Antibody Fv binding to a bacterial HPr domain-containing protein

A leucine projects from a helix of the target, a bacterial HPr domain-containing protein, into hydrophobic side chains from both the heavy chain (HC) and the light chain (LC) of the starting Fv. Every structure and binding outcome here is computed rather than measured.

Target sequence: MSAAPTVEKQFTVRSELGLHARPAGRLASIAGRFECEITLGRGDEWVSGSSVLSILCLAAIQGTTLRVRAIGADAEQAVMELGALIESEDDEANSGSA

Starting Fv: VH: QVQLQESGPGLVKPSETLSLTCTVSGGSISSGYYLWGWIRQPPGKGLEWIGSILQGVGTFYNPSLKSRVTISVDTSKNQFSLKMNSMTAADTAVYYCARIELRASRGSRARLIASLDYWGQGTLVTVSS VL: QSALTQPPSVSGAPGQRVAISCTGSSANIGGENFIHWYQQLPRTAPKLLIYGYNKRASGVPDRFSGSQSGTSASLVITGLQPEDEADYFCQSLDVNSGITVFGTGTKVTVL

In silico complex, binder last:
Amino acid sequence: MSAAPTVEKQFTVRSELGLHARPAGRLASIAGRFECEITLGRGDEWVSGSSVLSILCLAAIQGTTLRVRAIGADAEQAVMELGALIESEDDEANSGSA
Amino acid sequence: QVQLQESGPGLVKPSETLSLTCTVSGGSISSGYYLWGWIRQPPGKGLEWIGSILQGVGTFYNPSLKSRVTISVDTSKNQFSLKMNSMTAADTAVYYCARIELRASRGSRARLIASLDYWGQGTLVTVSS
Amino acid sequence: QSALTQPPSVSGAPGQRVAISCTGSSANIGGENFIHWYQQLPRTAPKLLIYGYNKRASGVPDRFSGSQSGTSASLVITGLQPEDEADYFCQSLDVNSGITVFGTGTKVTVL
């Protein structure tokens, strides 16, 4: 257990609307697909990457720097996929069919 | 001006399923800024939250009711609905739908305001044989 | 256990001050969870009165005020009016679980 890989990288919120409930929900959904412990950090505050409401507590507006930390076998993939979503600019493309 | 209106039967037989619908006007149910919730109040008693839905993300349920409750959304009609199985006399209550505003507060620690800012007028559901 | 505790009733004469307490555990009050308050006039739906523990909803008179400290919150009505006779409920949401909890409710009687 102590040998589990830890990956941490920084990402910048690009959406003009910030990490509101819809992108926060997509982050939590994607985080739940990995076999690792995922947390999101803003400054000194860290929250579970699997809780939509906890992610909303970060109040991450456009331009906010977030850290993604993952511990587990698929940690590198998790950090990269979550980071791509954090840096996505187009909430309309992520809304599905509209 | 957001308005919520409950609709559905006022009388349900024991063991049957309650089905209620809340019609939302003056705002989109697909907005990412709101949860949409169901609350009930037995006559002369307090408020009990049943569950809430965040469209496209997920649902949250009162653990004591979770096994028999389903909340869903029909975006084409701008409605959300409650189904509650296995009704008993103890389920007799006024049922309200409500909007929960989600807003992050940026004080010294991150916090979330999650208040019920609009309520429907309520509909009495009686469970009687 | 999971409900927020309120006194069943409080009363006061017109012009007086009444206070309603709302007490919970650290899991549902205090720390990161805001308390909100609702007024329910007889035979009507509840309406939002105070949100974010101390902010008044639109149209709410300044004789209503709220505070929160530790695992407790308080709603204060100063200058009590006959139209303030109602049931009052507190509410919180647990950010981690998404579970919403109401208080047990307090009936305010104006003498």

Numbering runs sequentially along each chain, with no antibody scheme, and residues without an HC or LC label belong to the target. The leucine is Leu53, which lies against HC Phe60, HC Leu112, LC Leu93 and LC Val95. Elsewhere, CDR-H1 meets His20, Ala21 and Arg22, while the long CDR-H3 reaches Arg42, Glu45, Cys57 and Ala59. Each design is made from the current lead, initially this Fv.

1. The interaction made by the LC Asn96Tyr variant is predicted to keep the strength of the current lead, and the edit is set aside. The asparagine, in CDR-L3, hydrogen-bonds to Ser54, whereas tyrosine only brushes Ser51 and Ser54, and LC Val95 slips off Leu53. That hydrogen bond appears dispensable here.

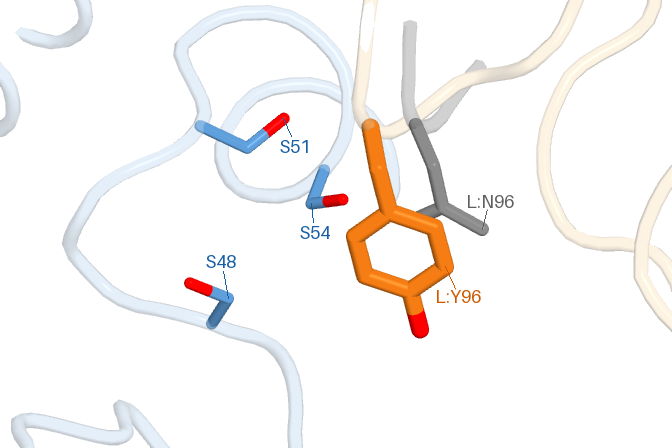
LC Asn96Tyr, with the old side chain gray, the new one orange, and target Ser48, Ser51 and Ser54 blue. Only one of the repeated predictions is pictured each time, with dashes for its possible hydrogen bonds; the text follows the consensus of the predictions, so the two can differ.

2. The HC Gly32Asp variant is expected to gain affinity for the target, and it becomes the current lead. Glycine at this CDR-H1 position offers only a main-chain hydrogen bond with Ala21. Aspartate lies against His20, Ala21 and Arg22, hydrogen-bonding to the histidine and to the backbone of the other two. A helix begins here, and exposed amides at a helix start are natural partners for a carboxylate, which probably explains the gain.

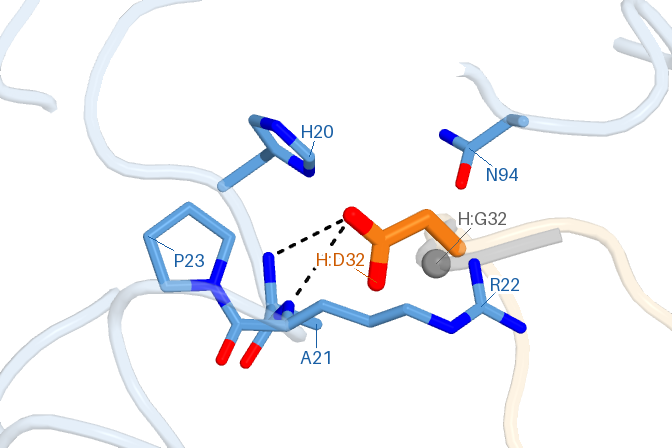
HC Gly32Asp beside target His20, Ala21, Arg22 and Pro23.

3. Once HC Ala104Pro is made, the binder is predicted to grip about as tightly as the current lead, so alanine stays. Either side chain rests on Ala59 from CDR-H3. Small packing contacts come and go elsewhere, but the ring itself finds no new partner.

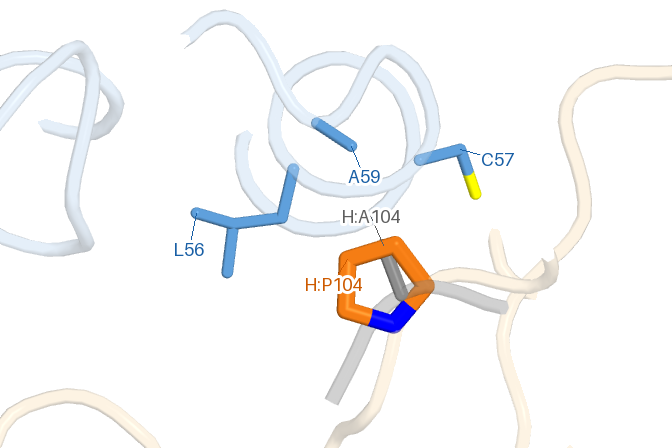
HC Ala104Pro with target Leu56, Cys57 and Ala59.

4. The next edit is LC Glu32Arg, which helps predicted binding and is carried forward. The CDR-L1 glutamate has no persistent partner on the target. Arginine forms a salt bridge with Glu45, hydrogen-bonds to the Trp46 backbone and lies against Val47 and Cys57. HC Ala110 also settles against Glu45, while HC Arg106 loses its packing with Arg42. A long, positive side chain seems well matched to a strand presenting both an acid and an accessible backbone.

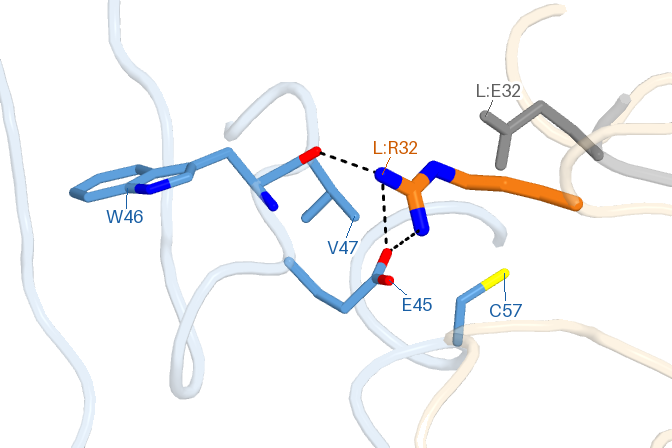
LC Glu32Arg with target Glu45, Trp46, Val47 and Cys57.

5. The modelled interaction of the HC Leu54Thr variant loses a great deal of strength against the current lead, and leucine is retained. This CDR-H2 leucine only grazes Ala21 and Arg22, and threonine makes no lasting contact. So small a loss hardly explains the result. The leucine may also support the surrounding loops in a way that a short, polar side chain cannot.

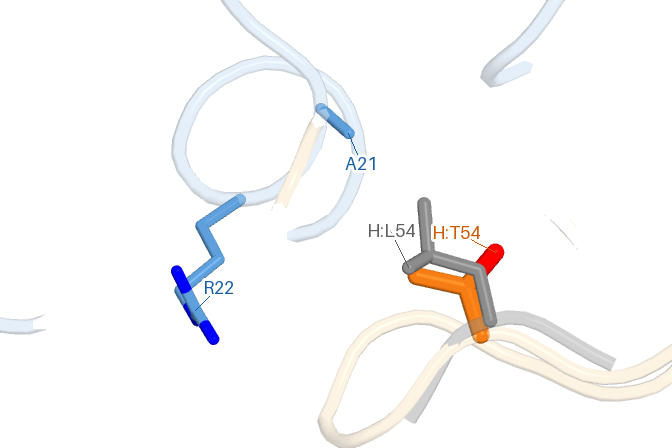
HC Leu54Thr near target Ala21 and Arg22.

6. The HC Val57Ile variant is expected to keep the affinity of the current lead and is not taken up. Both side chains reach from CDR-H2 to Ala21, Arg22 and Val52, so the extra carbon fits without finding anything new. Arg22 loses its hydrogen bond to the HC Ser30 backbone, along with its packing and salt bridge with HC Asp32, at no evident net cost.

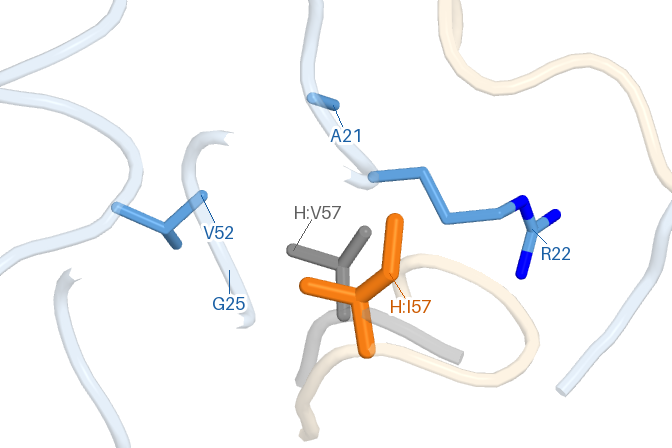
HC Val57Ile with target Ala21, Arg22, Gly25 and Val52.

7. With HC Ser108Asp, the computed grip is about as tight as before, and the current lead stands. The CDR-H3 serine skims Glu45, and aspartate has no consistent contact, suggesting a position at the margin of the interface.

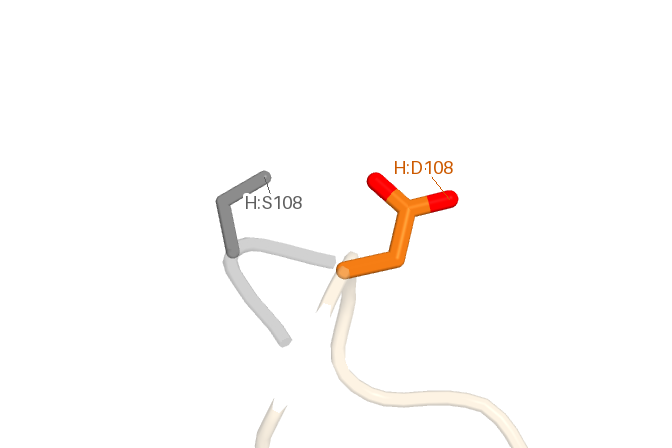
HC Ser108Asp, with no target residue near enough to draw.

8. Taken together, HC Phe60Ile, HC Arg111His and LC Asn96Asp hurt predicted binding badly, and all are discarded. The phenylalanine lies against Leu53, a contact that isoleucine fails to keep. Histidine brushes Cys57 much as arginine does, while aspartate keeps the Ser54 hydrogen bond and makes another to Ser51 through its backbone. Removing the aromatic ring beside Leu53 is the likeliest cause, though this design does not isolate it.

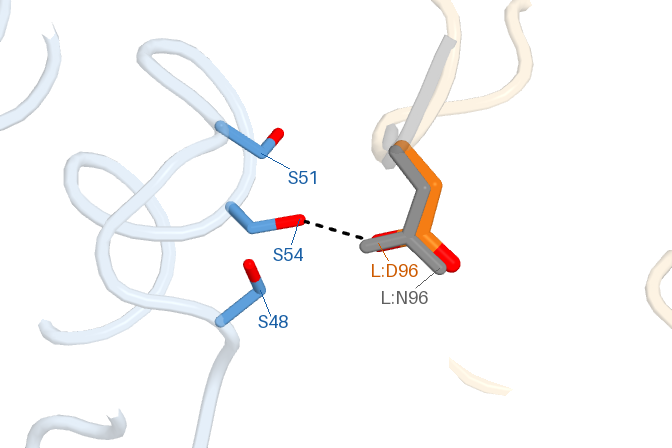
LC Asn96Asp with target Ser48, Ser51 and Ser54.

9. The interaction made by the HC Asp32Leu variant is predicted to weaken, so aspartate remains. Leucine still touches His20 and Arg22, but it cannot reproduce the hydrogen bonds to His20 and the helix backbone, or the Arg22 salt bridge. HC Ser30, HC Gln55 and HC Val57 also lose contacts with Arg22. With both glycine and leucine faring worse than aspartate, the position seems to need polar bonding more than bulk.

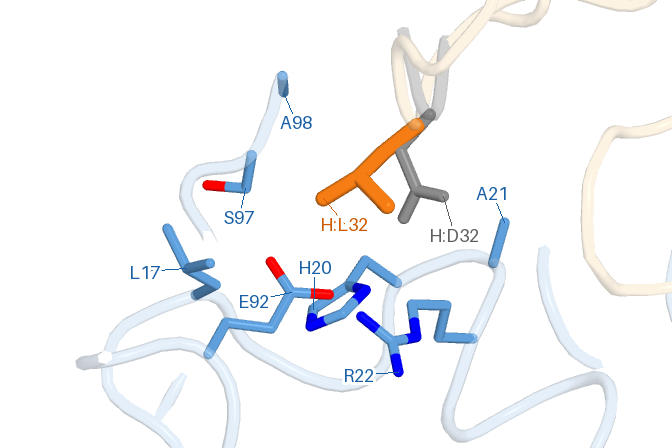
HC Asp32Leu with target Leu17, His20, Ala21 and Arg22.

10. The LC Val95Ile variant is expected to lose affinity and is dropped. Isoleucine keeps the valine's packing against Leu53, Ser54 and Cys57 and its main-chain hydrogen bond to Ser51, but loses the one to Ser54. The bond from the HC Gln55 backbone to Arg22 also goes. The larger side chain may hold CDR-L3 a little off the helix.

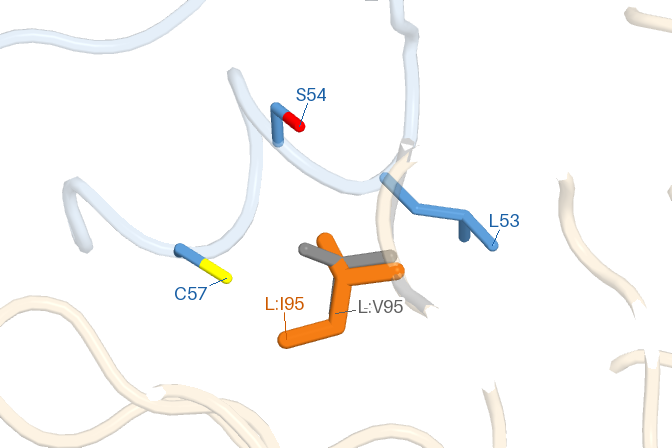
LC Val95Ile against target Leu53, Ser54 and Cys57.

11. Once HC Ser30Asp, HC Arg106Asn and HC Gly107Pro are made, the binder is predicted to hold on about as tightly as the current lead, and none is kept. Aspartate trades a main-chain hydrogen bond to Arg22 for a salt bridge. Asparagine removes a positive charge from beside Arg42 but gives up the arginine's packing and hydrogen bond at Ala59. Proline now touches Ala59, and HC Ala104 leaves Cys57. Gains and losses may simply cancel.

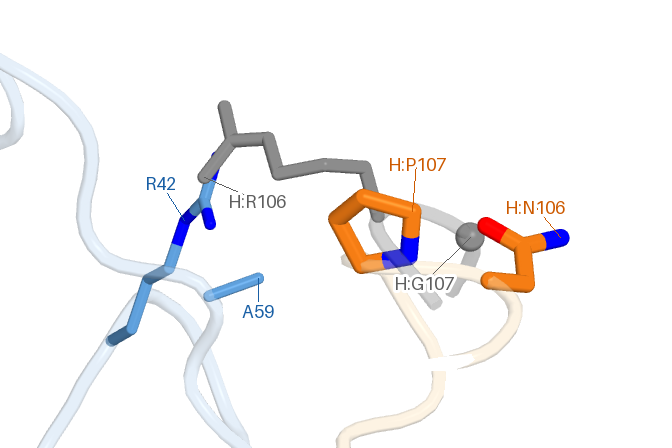
HC Arg106Asn and HC Gly107Pro near target Arg42 and Ala59, with the old binder superposed on the new pose.

12. The combination of HC Ala104Pro, HC Arg106Phe and HC Arg109Gly helps computed binding and becomes the current lead. Proline rests on Leu56 and Ala59, where alanine meets Cys57 and Ala59. Phenylalanine gives up the Ala59 contacts, removes the like charge near Arg42, and spreads across Arg42, Glu45 and Leu58. Glycine, like the arginine it replaces, only skims Glu45. The aromatic ring is an attractive explanation, since proline alone is neutral in design 3, but the background differs and the credit belongs to the set.

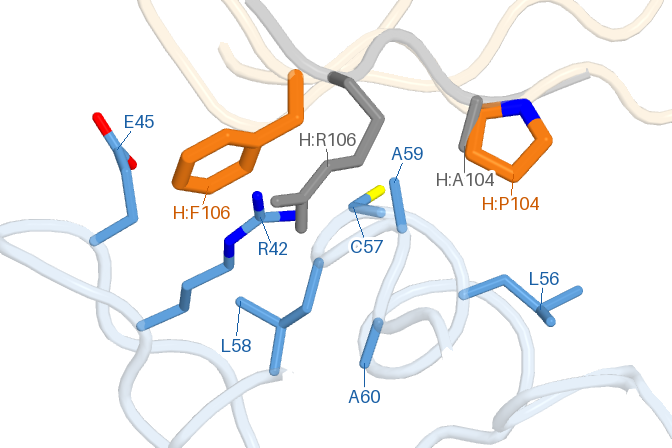
HC Arg106Phe and HC Ala104Pro with target Arg42, Glu45, Leu56, Leu58 and Ala59.

13. The variant carrying HC Leu54Met, HC Phe106Met and HC Leu112Ile makes a far weaker predicted interaction, and the current lead is unchanged. HC Met54 preserves the contact with Ala21, but HC Met106 holds none of the ring's contacts, and HC Ile112 meets Cys57 instead of Leu53. Other contacts with Arg22 and Leu56 are lost too. Poorer packing by CDR-H3 is a plausible cause, though any of the edits could contribute.

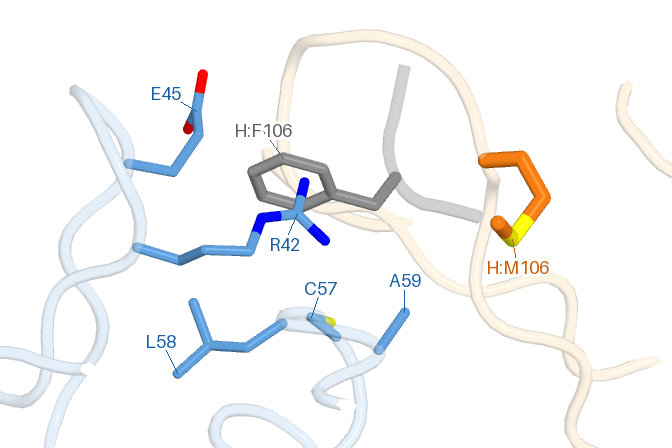
HC Phe106Met with target Arg42, Glu45, Cys57, Leu58 and Ala59.

14. The LC Thr100Glu variant is expected to match the affinity of the current lead and is left aside. Neither side chain at this CDR-L3 position engages the target, so the added charge presumably has little to act on.

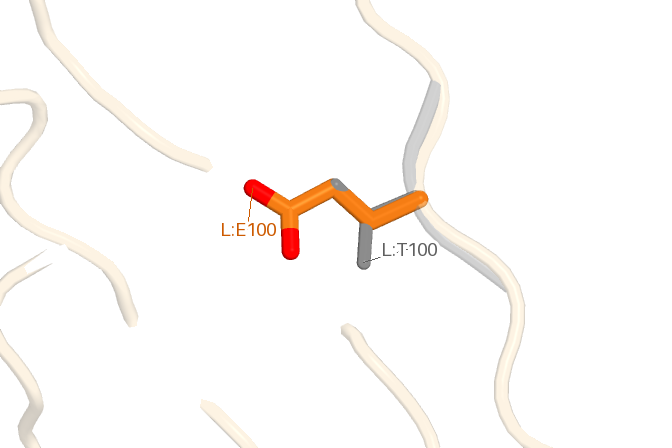
LC Thr100Glu, with no target residue within drawing distance.

15. After HC Ser108Thr, the modelled grip is about the same, and serine stays. Threonine brushes Glu45 just as serine does. Together with the earlier aspartate, this suggests a position tolerant of small polar side chains.

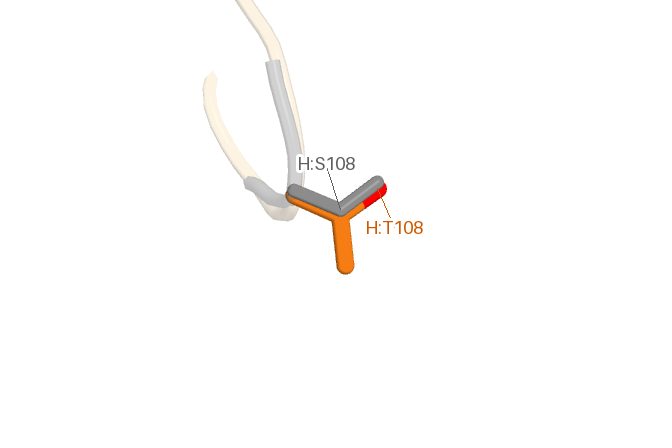
HC Ser108Thr, with no target residue close enough to appear.

16. The edit HC Arg111Ile hurts predicted binding and is not retained. Both side chains only graze Cys57, so direct contact does not explain it. The losses lie elsewhere: HC Pro104 leaves Leu56, LC Arg32 leaves Val47, and the HC Gln55 backbone releases Arg22. HC Arg111 may help set the shape of CDR-H3 and its neighbours.

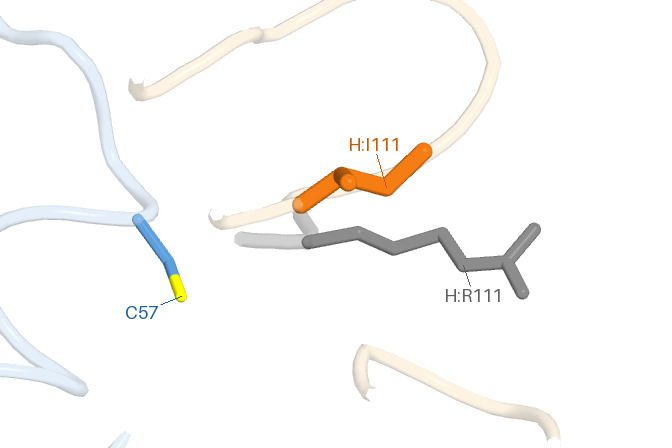
HC Arg111Ile near target Cys57.

17. With HC Tyr33Leu, HC Arg111Tyr and LC Gly98Lys, the computed interaction falls far below that of the current lead, and the set is discarded. HC Leu33 presses on His20, which the tyrosine only brushes, and HC Tyr111 grazes Ala59 instead of Cys57. LC Lys98 lies against Leu53 and Ser54, where glycine scarcely reaches Leu53. The whole pose shifts, giving CDR-H3 new contacts with Leu56, Ala60 and Ile61, while HC Asp32 loses its hydrogen bonds to His20 and the Ala21 backbone. The added packing apparently cannot repay that loss, and which edit moves the binder is unresolved.

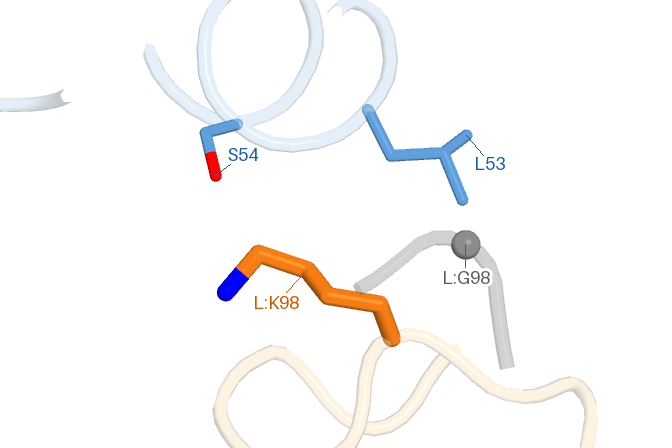
LC Gly98Lys beside target Leu53 and Ser54, with the old binder superposed on the new pose.

18. The HC Pro104Val variant is expected to lose affinity sharply, so proline stays. Proline sits against Leu56 and Ala59, whereas valine makes only glancing contact with these and Cys57. HC Phe106 moves off Arg42 and Glu45 and picks up Ala59, and the HC Gln55 backbone loses Arg22. Proline may hold the loop so as to present the phenylalanine, which would fit its lack of effect before that ring is present. Valine's branching could also be unwelcome in itself.

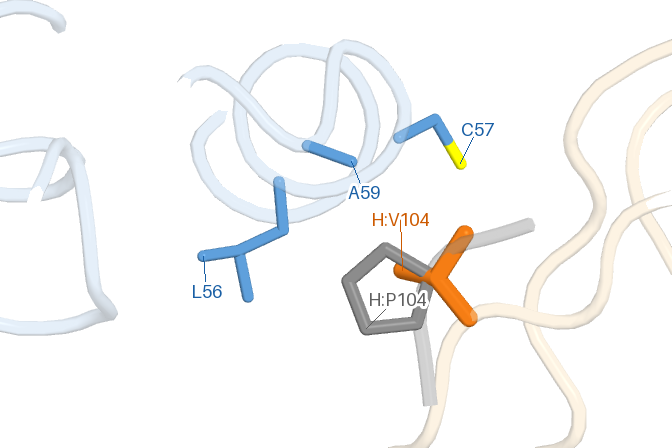
HC Pro104Val with target Leu56, Cys57 and Ala59.

The best design overall is design 12, which carries HC Gly32Asp, HC Ala104Pro, HC Arg106Phe, HC Arg109Gly and LC Glu32Arg. It is predicted to bind far better than the starting Fv, and its interface is modelled with confidence.

Final Fv: VH: QVQLQESGPGLVKPSETLSLTCTVSGGSISSDYYLWGWIRQPPGKGLEWIGSILQGVGTFYNPSLKSRVTISVDTSKNQFSLKMNSMTAADTAVYYCARIELRPSFGSGARLIASLDYWGQGTLVTVSS VL: QSALTQPPSVSGAPGQRVAISCTGSSANIGGRNFIHWYQQLPRTAPKLLIYGYNKRASGVPDRFSGSQSGTSASLVITGLQPEDEADYFCQSLDVNSGITVFGTGTKVTVL

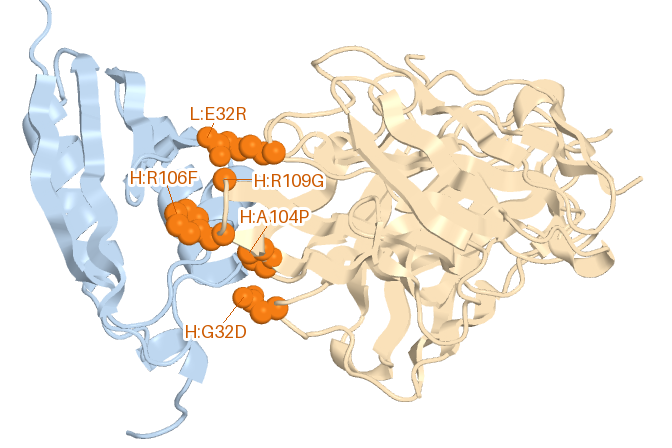
The whole final complex, with the target pale blue, the binder pale orange, and side chains that differ from the start as orange spheres.

The predictions favor a hydrophobic collar around Leu53 with polar anchors on its flanks. The collar comprises HC Phe60, HC Leu102, HC Leu112, LC Leu93 and LC Val95, with the CDR-L3 backbone close enough to bond to Ser51 and Ser54. One anchor is a short carboxylate, HC Asp32, at His20 and the start of the adjoining helix. The other is a long cation, LC Arg32, at Glu45 and the Trp46 backbone. In CDR-H3, the favored arrangement combines an aromatic HC Phe106 over Arg42, Glu45 and Leu58 with a rigid HC Pro104 against Leu56 and Ala59, while the separate value of HC Gly109 is unknown.

The same predictions argue against trading HC Asp32 for a hydrophobic residue, enlarging LC Val95 or replacing HC Pro104 with valine. Less certainly, because the evidence comes from combined edits, they disfavor thinning the collar or removing the HC Phe106 ring. HC Ser108 and LC Thr100 tolerate the edits tried without gaining from them. Light contact alone is no sign that a position is free, however: HC Leu54 and HC Arg111 touch little of the target, yet the single edit tried at each costs predicted affinity, so both are best preserved.